# Fitting an Antibody to a Mixed Charged and Greasy Patch on a Spore Coat Protein U Domain

The target is a Spore coat protein U/FanG domain-containing protein from *Pseudomonas*. Its chosen site poses a mixed chemical problem. Greasy residues (V62, V64, L76, P77) lie close to acids (D14, D70, E75) and to a prominent base, R67. Much of the site is β-strand, so the target's backbone can also form hydrogen bonds. A binder must cover the greasy parts, answer the charges, and avoid setting like against like.

Target sequence: MTNQRLPRLECNPDTPYQMRVDGGLHGGVGEVRYMAASTGSKPIPYRLYQDAARRLPLVVDVPVSGRVPDSGTVELPLYARIERLAEVPRVGRYSDLVKVTVTW

The binder is an antibody Fv, with a heavy chain (HC) and a light chain (LC). Residues are numbered sequentially along each chain as shown.

Starting design: VH: QVQLVQSGAEVKKPGASVKVSCKASGYTFTNFIDSWVRQAPGQGIEWMGWISHYNGKTNYAQKVQGRVTMTTDRSTSTAYMDLRSLRSDDTAVYYCARSFVDSPYSSYYYLNLRVWGQGTTVTVSS VL: DVVMTQSPLSLPVTLGQPASISCRSSQSLVDSKGNNLLNWFQQRPGQSPRRLIYKASKRASGVPDRFSGSGSGTDFTLKISRVEAEDVGFYYCMQGLQSPPTFGGGTKVEIK

Predicted starting complex, target first:
């Protein structure tokens, strides 16, 4: 699963910034968020990361920091991973919605 | 305020190795690349290489290719530069310098060396 | 490699007077967006370098307005409008456009 939209910040160079991502619509906490189907099926856990190798988790509501580069522009990618499940989930469309907040 | 703090001065004999560390204090930033440069006594600045904390990729200057290894420790936000088979002409002050990048997806990074460490003197003498 | 040539190598100046340092690159430093990716650094005696100017003409945060940069393409200039005692030291240009990044040979600014 890949992120189809990337948050983007444009600001003066050298401006420090923070990004945080909420727990979504289905009770995400810590490193784990959930996606759900409209059918009421059991939610599927997933995690979000700030890097493609999925080594730097985006913990719910815990900020990550950066500095605006000389270009004045930084892209803030989100990478998802669904962990191995103990049970095969019911067939369906599973989704979630997260709020990304960037402060500077 | 980002400050880069380097390990202390080292005196080495020819043929030995040295490992210099560089640690950020204050905020931990994730969108950066660290460069290593050196300055021999009375000389200008020579670039040695960079390492991305983001994906671990490195790029080494031709003059030190094969003798240098750059690594990071993400848990401590520390970069390391290991220079092996030391020669007297490796005597220099070694600096780490940090560049902040636009995007982790870039195939190319414009290096700006915005924040510098205090320097580490390495003396190689017989 | 892009060769960066600075002049003069030594620049004795009188306090309160202007100083000017030249940097020439062997290749254009203009990126795909039209930016001139030329940096100027100051190294005071016994200190690490600090960045003064980026993109040829933009002052880094905290740098006094007596420092200015100009130029484009391959020819660049750093000016100090009124030299102060604290401006003594070495000045280096650096290009960050091409790998590897390369530095000029440095200019020593000293009070005469």
């Amino acid at each position: 699963m890949t992120n189809q939209r990337l948050p983007r910040l444009e600001c003066n160079p050298d401006t420090p910034y923070q990004m945080r991502v909420d727990g979504g619509l289905h009770g995400g906490v810590g490193e784990v968020r959930y996606m759900a189907a409209s059918t009421g099926s059991k939610p599927i856990p997933y995690r979000l990361y700030q890097d493609a190798a999925r080594r730097l988790p985006l913990v719910v509501d815990v900020p990550v920091s950066g500095r605006v580069p000389d270009s004045g522009t930084v892209e803030l990618p989100l990478y998802a991973r669904i962990e191995r499940l103990a049970e095969v989930p019911r067939v369906g469309r599973y989704s979630d919605l997260v709020k990304v907040t960037v402060t500077w | 305020q980002v400050q880069l703090v380097q390990s202390g001065a080292e005196v080495k004999k020819p043929g030995a190795s040295v490992k210099v560390s560089c640690k950020a204090s204050g905020y931990t930033f994730t969108n950066f690349i660290d460069s290593w440069v050196r300055q021999a006594p009375g000389q200008g600045i020579e670039w040695m290489g960079w390492i991305s904390h983001y994906n671990g990729k490195t790029n080494y200057a031709q003059k030190v290719q094969g003798r240098v290894t750059m690594t990071t420790d993400r848990s401590t936000s520390t970069a390391y530069m290991d220079l092996r088979s030391l020669r007297s002409d490796d005597t220099a002050v070694y600096y780490c310098a940090r560049s902040f990048v636009d995007s982790p997806y870039s195939s190319y990074y414009y290096l700006n060396l915005r924040v510098w460490g205090q320097g580490t003197t390495v003396t190689v003498s017989s | 490699d892009v060769v960066m040539t600075q002049s003069p190598l030594s620049l004795p100046v009188t306090l309160g007077q202007p100083a000017s340092i030249s940097c020439r690159s062997s290749q254009s430093l203009v990126d795909s967006k039209g930016n001139n990716l030329l940096n100027w650094f100051q190294q005071r005696p016994g200190q690490s370098p600090r960045r003064l100017i980026y993109k040829a003409s933009k002052r880094a945060s905290g740098v006094p307005d007596r420092f200015s940069g100009s130029g484009s393409g391959t020819d660049f200039t750093l000016k100090i409008s009124r030299v102060e005692a604290e401006d003594v030291g070495f000045y280096y240009c650096m290009q960050g456009l091409q790998s590897p990044p390369t530095f000029g040979g440095g200019t020593k600014v000293e009070i005469k």

Every structure and every change in binding described here is calculated by a model; none has been measured. Each trial alters the working design, meaning the most favorable version so far, and the altered version replaces it only if it is predicted to do better.

## 1. HC N31H/S103W

This trial makes two substitutions, N31H in CDR-H1 and S103W in CDR-H3. Together they are predicted to bind more weakly, so the working design stays as it is. N31's side chain hydrogen-bonds to the backbone of target R67, while S103 only grazes target E75. The model finds no reliable placement for either newcomer. Both are bulkier than what they replace, which may make them hard to fit, but the pair cannot be separated.

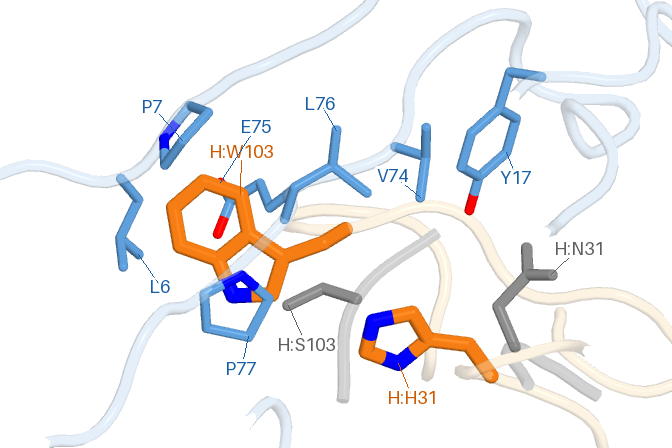
HC N31H/S103W near target residues V74, E75 and P77, with the old side chains in gray, the new ones in orange and the target in blue. Dashes in these pictures mark polar contacts in a single prediction; the text counts only contacts that most of the models share.

## 2. HC D102R

The substitution D102R, in CDR-H3, weakens the modelled interaction and is set aside. D102's side chain hydrogen-bonds to target S71, and its backbone pairs with the backbone of target E75. With arginine, the model no longer settles on a trustworthy arrangement here. Arginine is much longer and carries the opposite charge, so it is probably a poor stand-in for a compact acid.

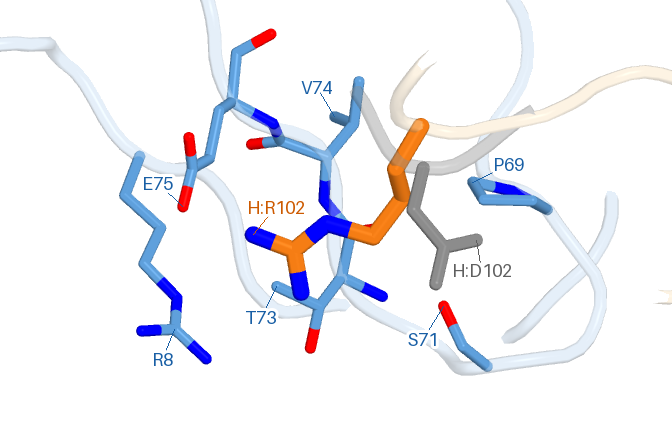
HC D102R laid onto the earlier pose, beside target residues S71, V74 and E75.

## 3. HC V101L

Next door in CDR-H3, V101L is tried alone. The variant is predicted to bind more weakly, and V101 remains. Valine makes only light contact with target P69 and V74, and leucine has no dependable pose. Leucine is just slightly larger, so the result hints that there is little spare room at this position.

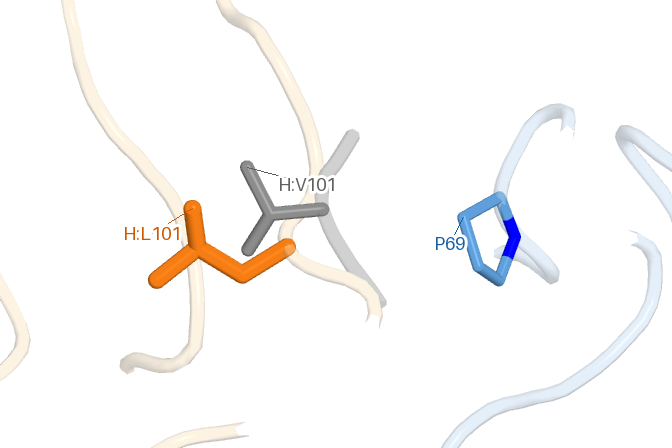
HC V101L near target residue P69.

## 4. HC F29T/R114Q

Here F29T in CDR-H1 is combined with R114Q in CDR-H3. The modelled interaction gets much stronger, and both substitutions enter the working design.

F29 lies against target S65, G66 and R67. T29 instead hydrogen-bonds to target Y17, touches Y17 and V64, and pairs backbone to backbone with S65. R114 forms a salt bridge with target D14 but sits close to the like-charged R67; Q114 keeps a hydrogen bond to D14 without the positive charge. Relief from that repulsion may contribute.

The surroundings shift too. Y27 now rests on target V62 and V64 and pairs with the backbone of S65. In exchange, T30 loses its hydrogen bond to target Q50, N31 its bond to the R67 backbone, and D102 its bond to S71. The trial cannot say how the gain divides between the two substitutions.

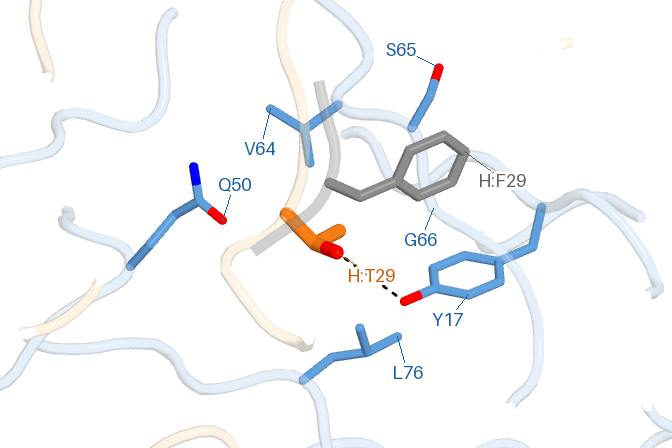
HC F29T on the new pose, with target residues Y17, V64 and S65 among those drawn.

## 5. HC V101I/D102I

Two neighbors in CDR-H3 both become isoleucine: V101I and D102I. The pair is predicted to bind more weakly and is not kept. I101 brushes target P69 just as V101 does. I102 keeps the backbone pairing with target E75 and even adds side-chain contact with S71 and E75. That extra contact sets a greasy side chain beside a polar residue and an acid, which is perhaps a poor match. Elsewhere, Y27 loses V62, R74 loses L56 and F100 loses G66, while T30 gains L56.

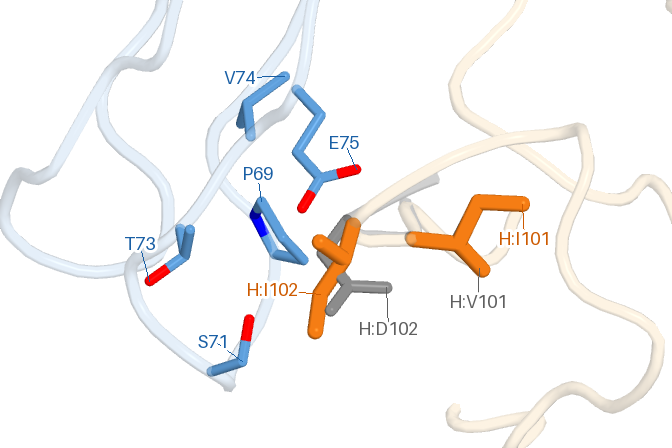
HC V101I/D102I near target residues P69, S71 and E75.

## 6. HC Y27E

In CDR-H1, Y27E replaces an aromatic ring with an acid. The modelled interaction gets weaker, and Y27 stays. The tyrosine covers target V62 and V64, and its backbone pairs with that of S65. Glutamate has only faint contact with S65, G66 and R67. A charged side chain is unlikely to replace an aromatic one over two valines, and the nearness of the basic R67 does not appear to make up for it.

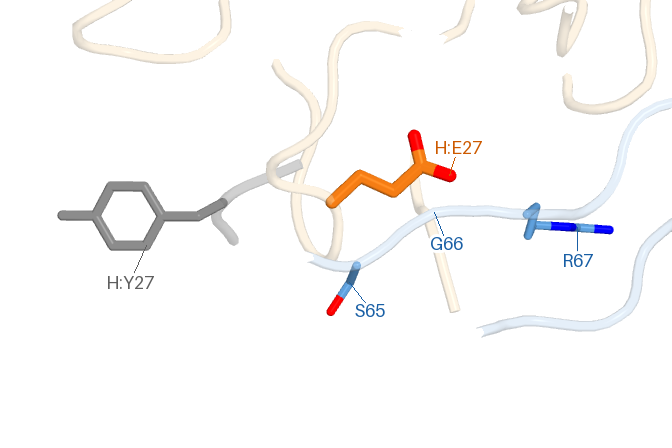
HC Y27E on the new pose, near target residues S65, G66 and R67.

## 7. HC V101T/N112S

This trial joins V101T and N112S, both in CDR-H3. The pair is predicted to bind more tightly, so T101 and S112 are carried forward. The contacts do not readily explain why. T101 touches target P69 as lightly as valine did. N112 had a hydrogen bond to target D70, whereas S112 merely skims that residue. P104 gains contact with target P77, and N31 loses contact with V74. Neither substitution can claim the improvement alone.

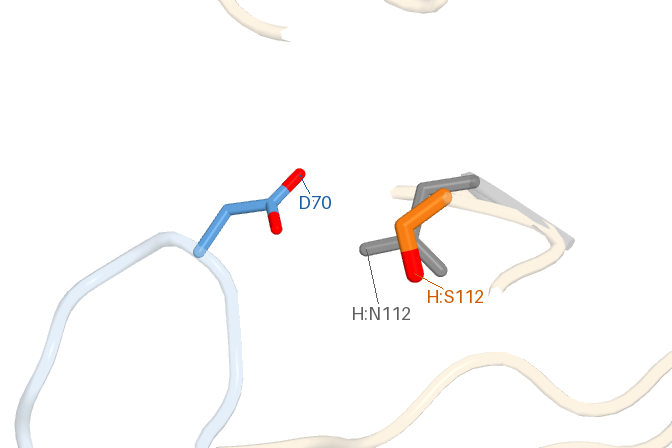
HC N112S beside target residue D70.

## 8. LC S61N

The light chain now gets its first change, S61N in CDR-L2. Predicted binding is essentially unchanged, and the working design keeps S61. Both residues touch target D14 and hydrogen-bond to it through their own backbone. Because that bond does not depend on the side chain, exchanging one small polar residue for another plausibly matters little.

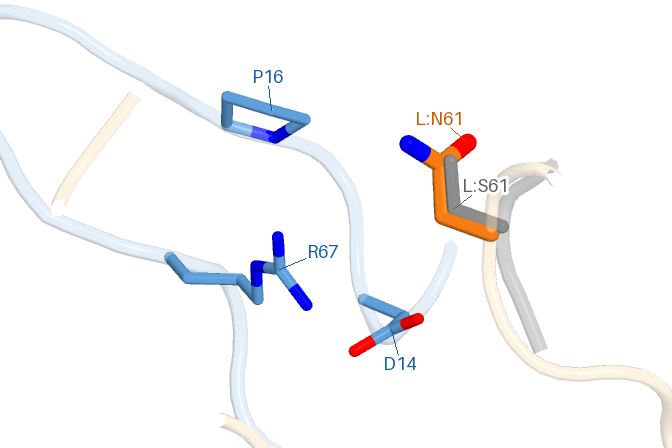
LC S61N near target residues D14, P16 and R67.

## 9. HC D102E/V115E

D102E and V115E place two glutamates in and beside the working parts of CDR-H3. The variant is predicted to bind far more weakly and is dropped. Before the change, D102's backbone pairs with that of target E75, and V115 rests on target R67. Neither glutamate is placed with any confidence. An acid near R67 might look attractive on paper, but the swap also removes a greasy contact, which may be part of the loss. How much each substitution contributes is unknown.

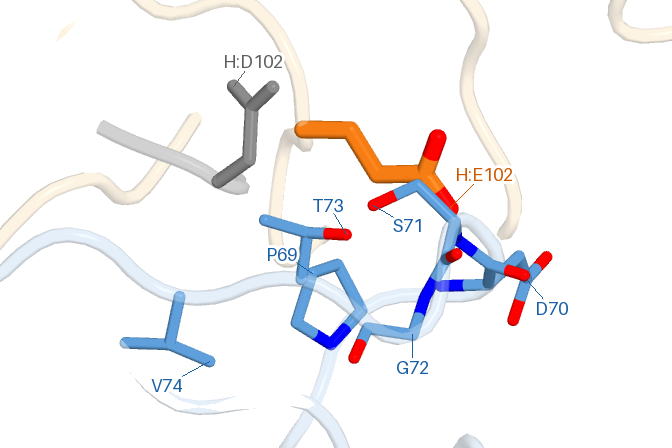
HC D102E laid onto the earlier pose, near target residues S71, T73 and V74.

## 10. HC F100D

F100D tests an acid at the tip of CDR-H3. The modelled interaction gets much weaker, and F100 is retained. The phenylalanine lies across target G66, R67 and P69, while the aspartate has no credible pose. Opposite charges could in principle draw D100 toward R67, yet aspartate is too small and too polar to replace the broad contact of an aromatic ring, which probably accounts for the loss.

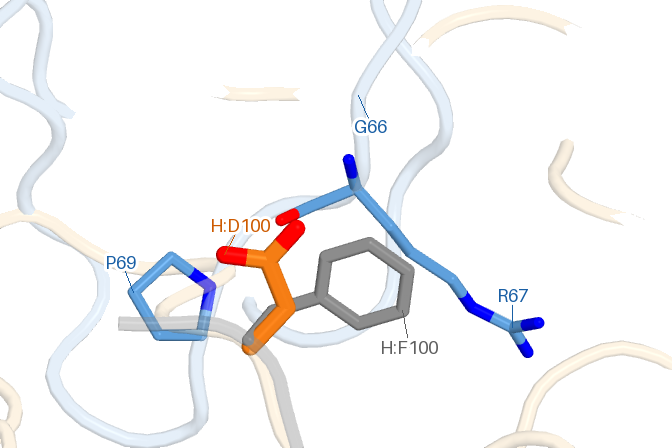
HC F100D laid onto the earlier pose, near target residues G66, R67 and P69.

## 11. HC T29F/Q114L

This trial returns phenylalanine to position 29 with T29F and adds Q114L. The pair is predicted to bind far more weakly, so T29 and Q114 remain. T29 hydrogen-bonds to target Y17, touches Y17, V64 and L76, and pairs with the backbone of S65. Q114's side chain hydrogen-bonds to target D14 and to the backbone of V68. Neither replacement settles reliably. Neither phenylalanine nor leucine has a side chain that can form such hydrogen bonds, a likely part of the cost, though the two effects remain tangled.

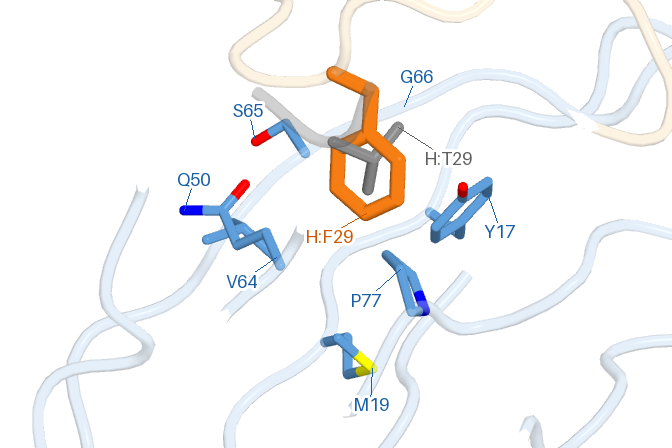
HC T29F near target residues Y17, V64 and S65.

## 12. HC Y110W

Y110W enlarges an aromatic residue in CDR-H3. Predicted binding stays about level, and Y110 is kept. The tyrosine has no lasting contact with the target, and the tryptophan does no more than graze target D70. With so little interface involved either way, a small effect is unsurprising.

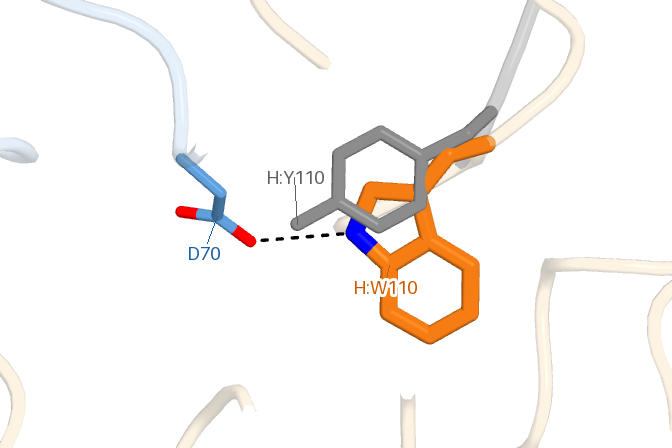
HC Y110W near target residue D70.

## 13. HC T29M with LC A60R

One substitution falls on each chain: T29M in CDR-H1 and A60R in CDR-L2. The combination is predicted to bind far more weakly and goes no further. M29 keeps the backbone pairing with target S65 and touches Y17, M19, V64 and L76, but it loses threonine's hydrogen bond to Y17. On the light chain, A60 scarcely meets target D14, whereas R60 forms a salt bridge with it. R60 also comes close to the like-charged R67, and neighboring S61 loses its contact and backbone hydrogen bond with D14. That repulsion may offset the new salt bridge, but the trial does not show which chain does the harm.

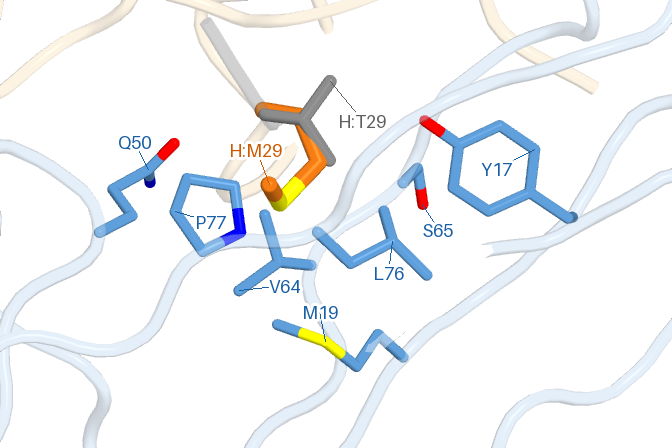
HC T29M near target residues Y17, M19, V64 and L76.

## 14. HC T30P

T30P, again in CDR-H1, is tested alone. It is predicted to bind more tightly, and P30 joins the working design. Threonine has only marginal contact with target Q50 and L56, while proline sits firmly against both. Its nonpolar ring probably suits the greasy L56 better. Q114 also gains contact with target R67. Since nothing else was changed, the predicted gain belongs to this substitution.

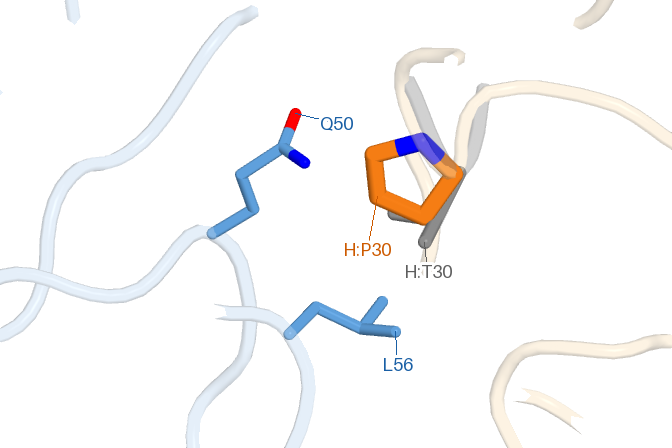
HC T30P beside target residues Q50 and L56.

## 15. HC F100W

F100W keeps an aromatic ring at position 100 but makes it larger. The variant is predicted to bind more weakly, so phenylalanine stays. Tryptophan touches the same target residues, G66, R67 and P69. The one recorded loss is elsewhere: N31 gives up its side-chain hydrogen bond to the backbone of target E75. The larger ring may push the loops slightly out of place.

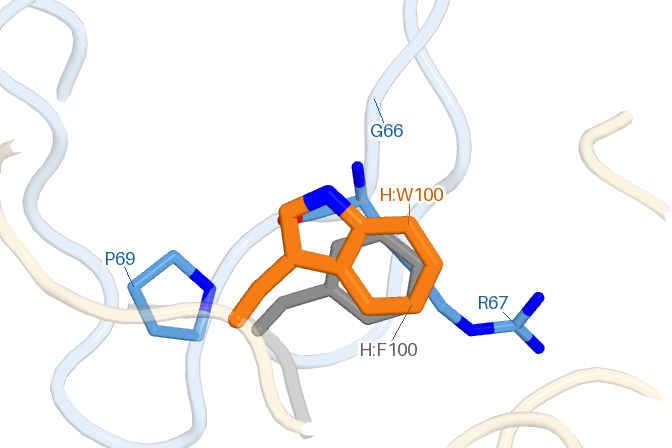
HC F100W near target residues G66, R67 and P69.

## 16. HC F100K/D102G

CDR-H3 now takes F100K together with D102G. The modelled interaction gets much weaker, and neither change is adopted. F100 covers target G66, R67 and P69, and D102 pairs through its backbone with target E75. The model offers no secure position for either replacement. Lysine would bring a positive charge toward the positive R67, a plausible source of trouble, although glycine's share cannot be judged.

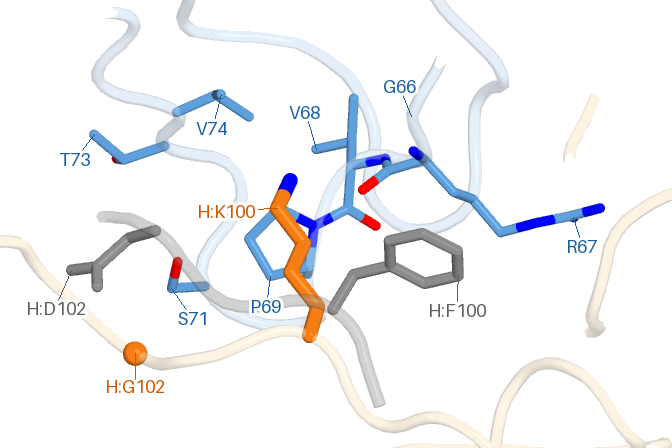
HC F100K/D102G laid onto the earlier pose, near target residues G66, R67, P69 and S71.

## 17. HC Y27F/Y54H

Y27F in CDR-H1 is paired with Y54H in CDR-H2. Predicted binding is about the same, and the working design is left alone. F27 still touches target V62 and pairs with the S65 backbone, but it loses V64. H54 gives up tyrosine's contact with target D51, and Q114 loses R67. Phenylalanine remains aromatic, which may be why position 27 tolerates it, though opposing effects within the pair could also cancel.

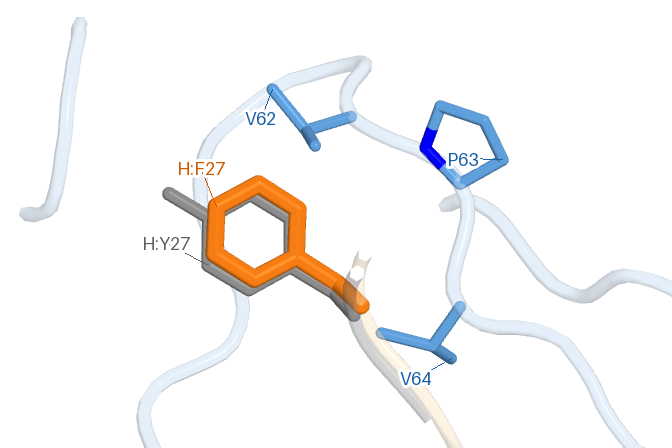
HC Y27F near target residues V62, P63 and V64.

## The final design

The working design left standing is the best of the series. It carries five heavy-chain substitutions, F29T, T30P, V101T, N112S and R114Q, and an unchanged light chain. It is predicted to bind much more tightly than the starting design.

Final design: VH: QVQLVQSGAEVKKPGASVKVSCKASGYTTPNFIDSWVRQAPGQGIEWMGWISHYNGKTNYAQKVQGRVTMTTDRSTSTAYMDLRSLRSDDTAVYYCARSFTDSPYSSYYYLSLQVWGQGTTVTVSS VL: DVVMTQSPLSLPVTLGQPASISCRSSQSLVDSKGNNLLNWFQQRPGQSPRRLIYKASKRASGVPDRFSGSGSGTDFTLKISRVEAEDVGFYYCMQGLQSPPTFGGGTKVEIK

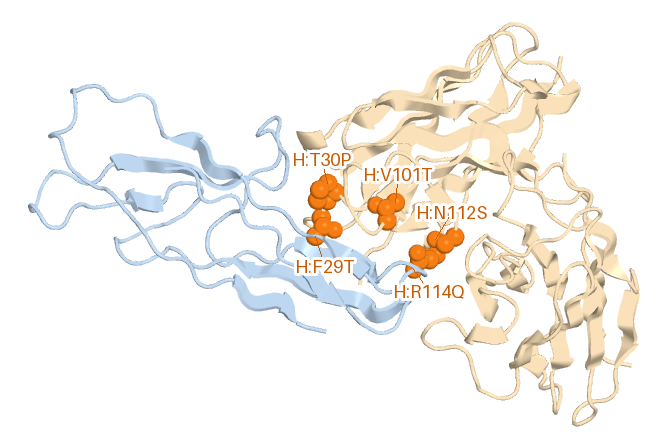
The whole final complex, with the target in pale blue, the binder in pale orange and the side chains that differ from the start as orange spheres.

## What this target wants from a binder

The predictions favor a heavy chain that matches each part of the patch in kind. At position 100, phenylalanine covers target G66, R67 and P69; aspartate and tryptophan each do worse alone, and lysine does worse in a pair. Position 27 wants an aromatic residue over V62 and V64: glutamate weakens predicted binding, while phenylalanine seems tolerable. Proline at 30 suits Q50 and L56.

Polar side chains appear to serve best at 29 and 114, where threonine meets Y17 and glutamine meets D14 near R67. The evidence there comes only from paired changes, so it is suggestive. Aspartate at 102 survives every challenge, but only arginine was tested there alone. At 101, leucine is disfavored, while threonine is accepted alongside serine at 112.

On the light chain, R51 forms salt bridges with D14 and D70, and K55 hydrogen-bonds to the D70 backbone; neither was varied. S61 holds D14 through its backbone and tolerates asparagine.

The main things to avoid are losing the aromatic cover at 27 or 100 and, more tentatively, placing extra positive charge near R67. An attractive charge pair on paper does not guarantee a better predicted fit.